The surface covered by the nanobody lay on a DnaA C-terminal domain-containing protein from a Desulfobacteraceae bacterium. It combined helices and adjoining loops, with hydrophobic side chains set among charged ones.

Target sequence: MERRYQLEAMGYDFNTIVERISRIFKIAVKYILSPGKQPERVTARSVLAYWAVRELGISGTNIGKRLRISQSAVSRAVQRGEQLVSEHRLFLYDTRNA

Starting nanobody: QVQLVESGGGLVQAGGSLRLSCAASGRTSRIGSAGWFRQAPGKERESVAAILLKLGFTHYADSVKGRFTISRDNSKNTVYLQMNSLKPEDTAVYYCAARPQFELDGDGPWDYWGQGTQVTVSS

Predicted structure:
């Protein structure tokens, strides 16, 4: 079964990963969803782009509209988000038992 | 296992400053975040500040914003709390905490705790 369908069955969608990211970085949802140059916002938005595209299967075009950025910016955010998630071992769900 | 030892507490006049240190030892490579908590007599323990150790991003309780600064020196496995413009209301036992989760939100469980260091601010 494809991973995104497993996550949907567990109740994960765009809104739940935004809330998860808000908790990880202590950034209000509205600041995650709007453009900004602060390193914390850029980092949070990169993780969001990565999880949304690669884990939830949301299209890059859809994410670009939601984050108000270009397709090329989405591609770069996904790449950066992948590195952040791997390096810091971020999980979109609580894995204290992993 | 991780062990945390706080130091730097003491007695200080209102308006003064103190710097707390939290030295970590043991298996520290898996620690994602650290924080400072405090407990005044008759009150519940509250989160004061938190830091993501690798990235250095921070979060503060509203009551200490602008006066306290959390920082870290990853090469020494040490976290600091610089406390400026101290008020009698800051009097408490201060605790260092650490956990594997890479997360600034202070709610939820913290895996490792120090013994605490007393900070007393006189008027």

Residues are numbered sequentially along each chain, without an antibody numbering scheme. All structures and binding effects described here were computed, and none was measured experimentally. Each trial was compared with the template, the best design up to that point.

## Trial 1: F102L

The binder's F102, in CDR3, rested against target H88 and L90. With F102L, predicted affinity fell sharply. No reliable complex emerged, suggesting that leucine could not replace the broad aromatic ring.

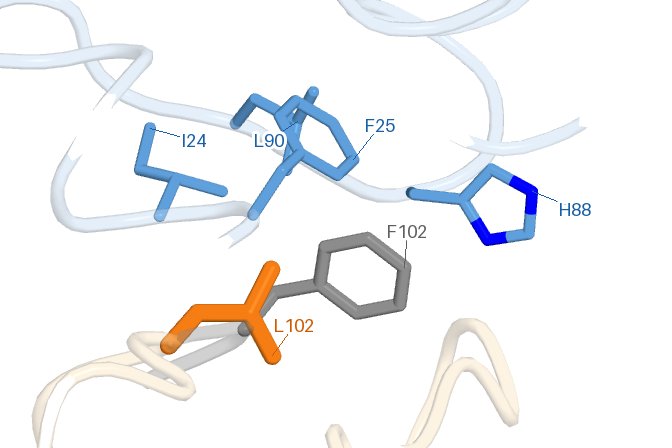
F102L near target I24, F25, H88 and L90, with the old side chain gray, the new orange and target residues blue. Dashes in these pictures mark polar contacts in a single prediction; some don't hold up in repeat predictions, and the text doesn't count them.

## Trial 2: Q101W

Q101W replaced a CDR3 glutamine that only grazed target R96. The variant was predicted to bind far more weakly. Its placement was uncertain, and the bulky indole may have been hard to accommodate.

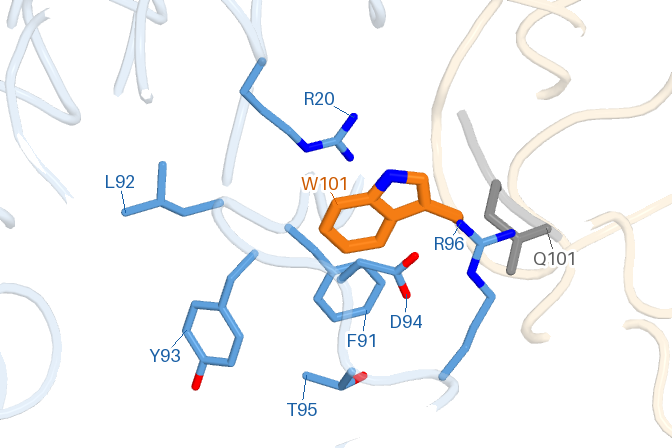
Q101W with target R20 and the stretch from F91 to R96.

## Trial 3: R30S/G32E

In CDR1, R30 lay near the like-charged target R89, while G32 made no lasting contact. The predicted effect of R30S/G32E was strongly positive, and this became the template. S30 had no stable partner, but E32 lay against target H88 and hydrogen-bonded to it. Binder F102 gained contacts with I24 and F25, while L55 left H88. Both relief of repulsion and the new bond could have contributed.

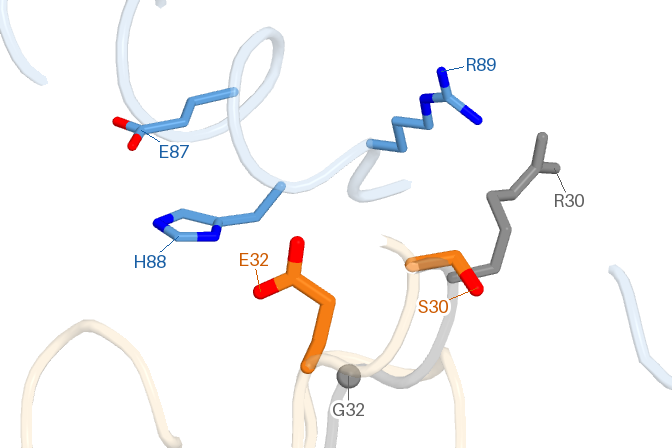
R30S/G32E beside target E87, H88 and R89.

## Trial 4: P109R

P109R removed a CDR3 proline that leaned on target R96. Predicted affinity dropped steeply, and no dependable pose was found. Proline's rigid ring may have been needed to shape the loop.

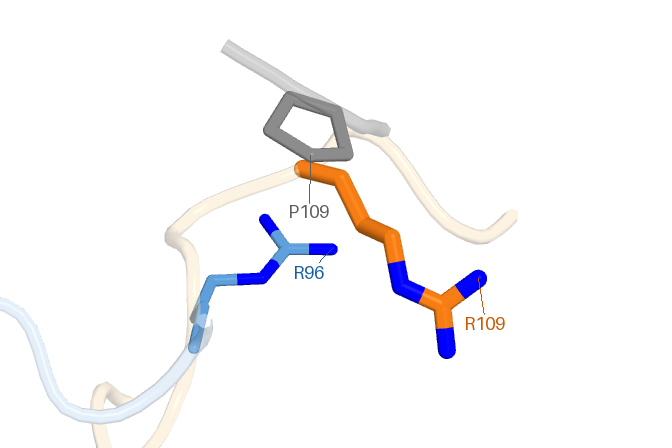
P109R and target R96, with the variant overlaid on the earlier pose.

## Trial 5: E32S/L104F/P109E

This trial altered binder E32, bonded to target H88; P109, against R96; and L104, which touched F25 and K26 and shared a backbone hydrogen bond with I24. The triple mutant was predicted to bind much more weakly. Without a credible complex, the loss could not be assigned to one mutation.

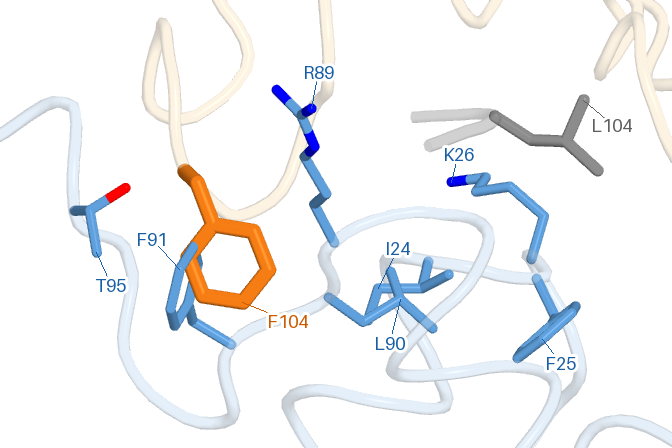
L104F, overlaid on the earlier pose, among target residues including I24, F25 and K26.

## Trial 6: L104F/P109E

L104F/P109E changed the same CDR3 contacts with target I24, F25, K26 and R96 while retaining E32. The predicted effect was again strongly negative, with no trustworthy pose. The pair was therefore damaging without E32S, despite offering R96 an opposite charge, perhaps because the loop's shape was disturbed.

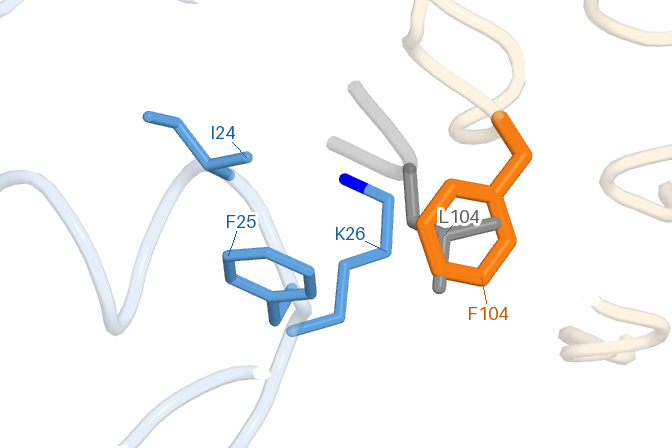
L104F beside target I24, F25 and K26.

## Trial 7: D105Q

D105, in CDR3, touched target R23 and K26 and formed a backbone hydrogen bond with R23. Predicted affinity fell with D105Q. Glutamine kept those contacts and added a hydrogen bond to K26, while binder D107 gained a salt bridge with R23. These gains did not explain the decline, although losing an acid beside two basic residues might.

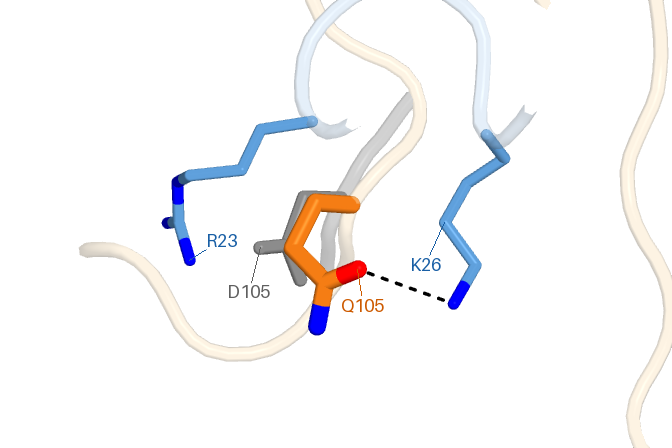
D105Q with target R23 and K26.

## Trial 8: E32G/L52A/K54L

Binder E32 and the CDR2 residue K54 both contacted target H88, while L52, also in CDR2, touched F25. E32G/L52A/K54L brought a large fall in predicted affinity. The complex could not be modelled with confidence, possibly because several supports were altered at once.

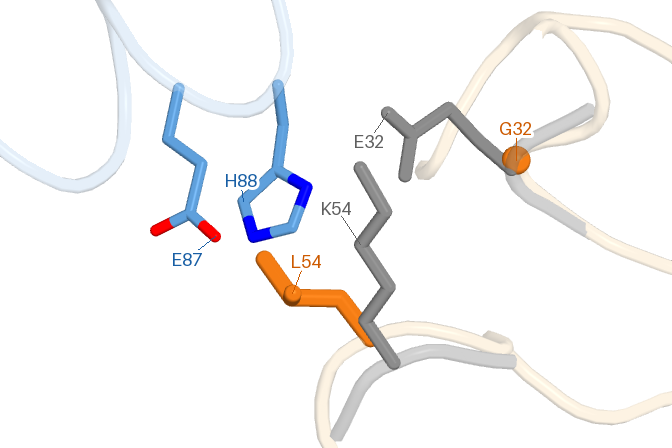
K54L and E32G near target E87 and H88, overlaid on the earlier pose.

## Trial 9: F102Q

F102Q put a polar amide in place of the ring that now contacted target I24, F25, H88 and L90. The predicted effect was severely negative, and no convincing pose remained. Together with F102L, this suggested that the patch needed a large, flat hydrophobic partner.

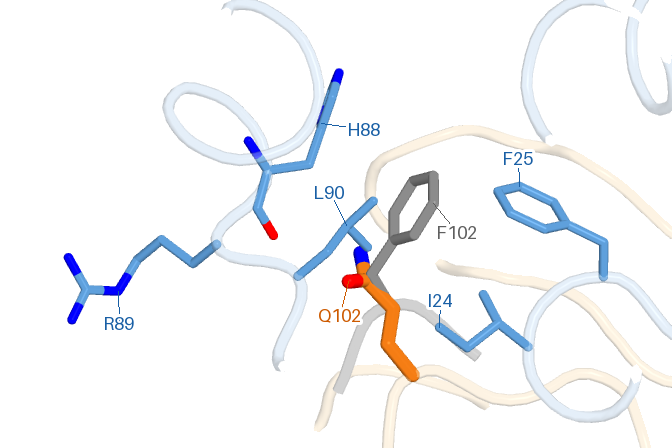
F102Q among target I24, F25, H88, R89 and L90.

## Trial 10: E103D

E103D shortened a CDR3 acid that formed a salt bridge with target R20 and touched I24. Predicted affinity rose, and the mutation was carried forward. D103 kept the I24 contact but lost the bridge; binder L52 also left F25, and D105 lost its backbone bond to R23. Meanwhile, S30 gained a backbone hydrogen bond to target R89, and binder R99 no longer lay near the like-charged R96. The shorter side chain may have let the binder settle more favorably.

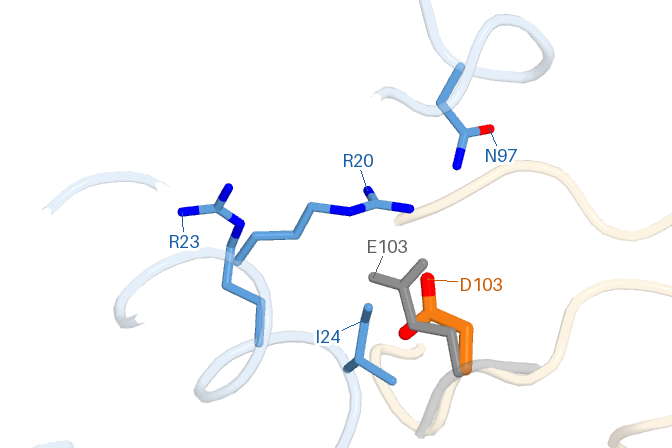
E103D with target R20, R23, I24 and N97.

## Trial 11: E32D/H59Q

Binder E32 by now bridged to target R89 as well as bonding to H88, and H59 in CDR2 rested on K26. E32D/H59Q was predicted to bind far more weakly. No reliable pose was obtained; aspartate's shorter reach or the loss of the histidine ring could have been responsible.

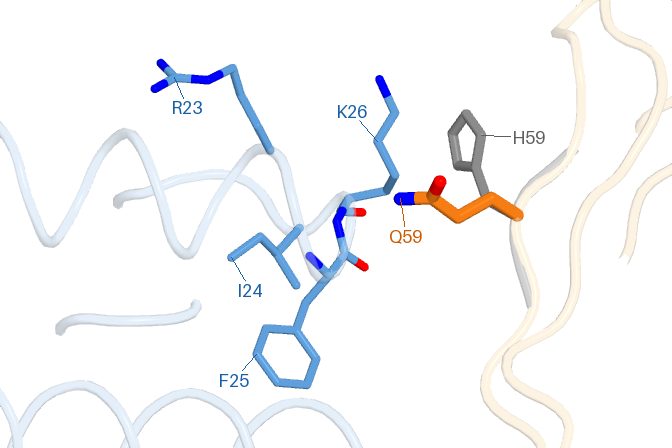
H59Q near target R23, I24, F25 and K26, overlaid on the earlier pose.

## Trial 12: Q101E/G106L/G108R

Within CDR3, Q101 now touched and hydrogen-bonded to target R96, whereas G106 and G108 had no persistent contacts. Q101E/G106L/G108R was predicted to bind more tightly and became the template. E101 formed a salt bridge with R96, and R108 another with target D94, while L106 found no steady partner. Charge complementarity probably helped, although no mutation was tested separately.

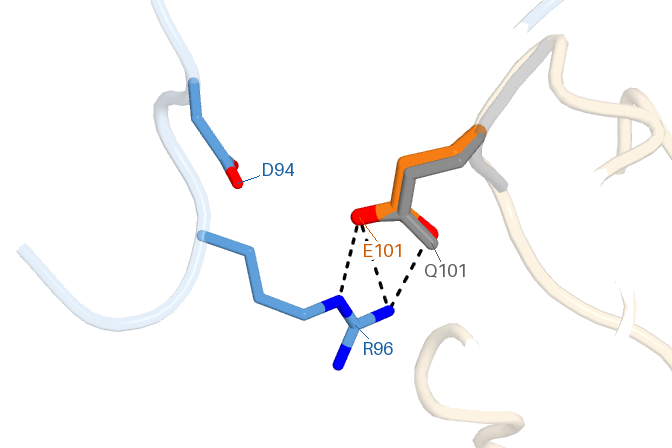
Q101E beside target D94 and R96.

## Trial 13: E32G

E32G alone removed the CDR1 side chain that engaged target H88 and R89. Predicted affinity fell markedly. Glycine made no lasting contact, binder S30 lost its bond to R89, and F102 lost I24 and F25, though it gained a backbone bond to R89. The glutamate thus mattered in its own right, apparently also by positioning other contacts.

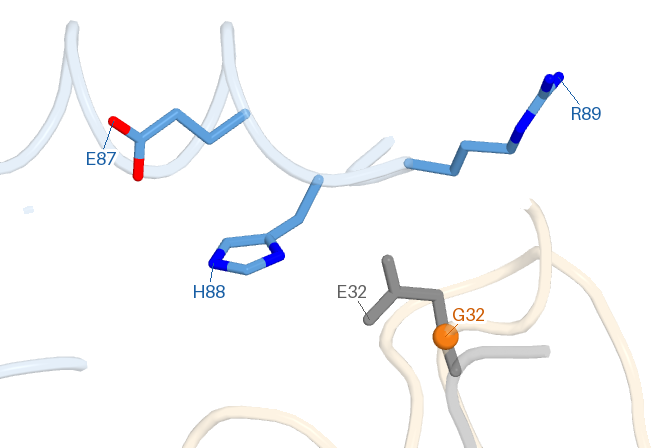
E32G with target E87, H88 and R89.

## Trial 14: L104Y

L104Y enlarged the CDR3 residue that lay against target F25 and K26, its backbone bonded to I24. The predicted effect was heavily negative, leaving no credible pose. As with the L104F combinations, an aromatic ring may have fitted poorly in a space suited to leucine.

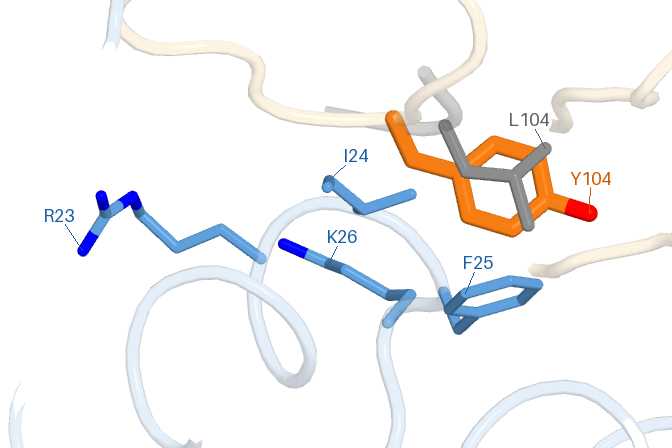
L104Y near target R23, I24, F25 and K26.

## Trial 15: E32L/D105W

E32L/D105W replaced two binder acids, one engaging target H88 and R89, the other now only brushing R23, I24 and K26. Predicted affinity fell substantially. L32 scarcely reached H88 and R89, W105 rested on R23, and binder R108 came near the like-charged target R20. Hydrophobic bulk seemed a poor substitute for charge, though the mutations' shares were unresolved.

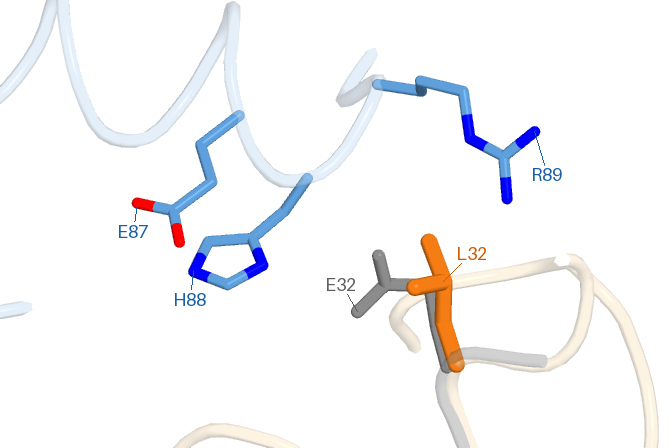
E32L beside target E87, H88 and R89.

## Trial 16: E101L/L104G/D111E

In CDR3, E101 and D111 each formed a salt bridge with target R96, while L104 contacted I24, F25 and K26. E101L/L104G/D111E was predicted to bind much more weakly. No dependable complex was found, plausibly because a charge pair and a hydrophobic contact were removed together.

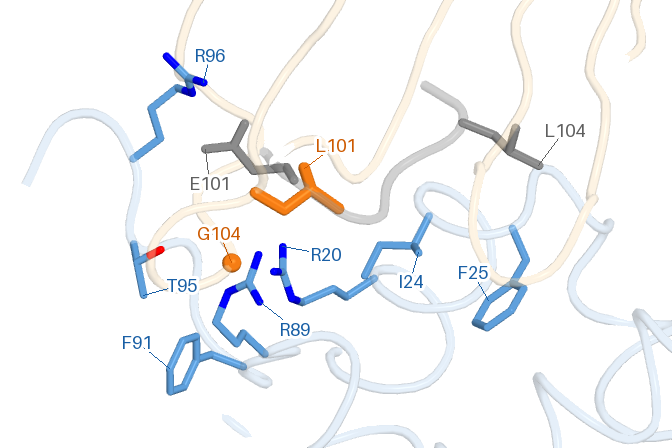
L104G and E101L, overlaid on the earlier pose, near target residues including I24, F25 and R96.

## The resulting interface

The best design came from trial 12 and carried R30S/G32E/Q101E/E103D/G106L/G108R. It was predicted to bind far more tightly than the starting nanobody, with a confidently modelled interface.

Final sequence: QVQLVESGGGLVQAGGSLRLSCAASGRTSSIESAGWFRQAPGKERESVAAILLKLGFTHYADSVKGRFTISRDNSKNTVYLQMNSLKPEDTAVYYCAARPEFDLDLDRPWDYWGQGTQVTVSS

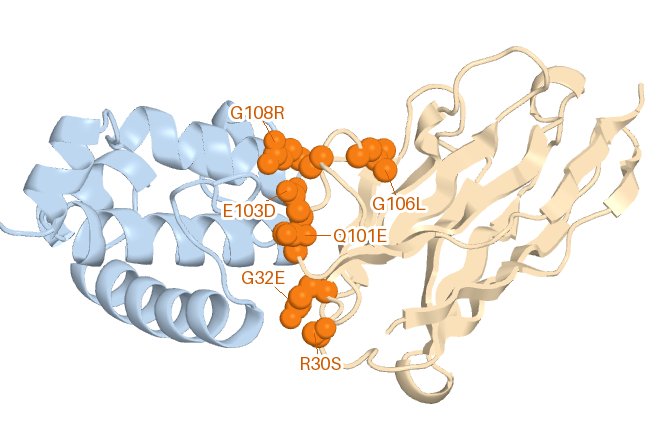
The final complex, with the target pale blue, the binder pale orange and side chains that differ from the start as orange spheres.

The predictions favored a hydrophobic center: phenylalanine at binder position 102 against target I24, F25, H88 and L90, and leucine at 104 against F25 and K26. Binder F57 covered F25, P39, E40 and T43 but was never varied.

Around this center, the predictions favored glutamate at binder position 32 for target H88 and R89, aspartate at 103 and 105, and proline at 109. Acids at 101 and 111 paired with target R96, and arginine at 108 with D94, although their individual contributions were not isolated; nor was that of serine replacing arginine at 30, near R89. The changes to avoid, on these predictions, were replacing F102 or P109, placing large aromatics at 101 or 104, and stripping acids from this largely basic rim.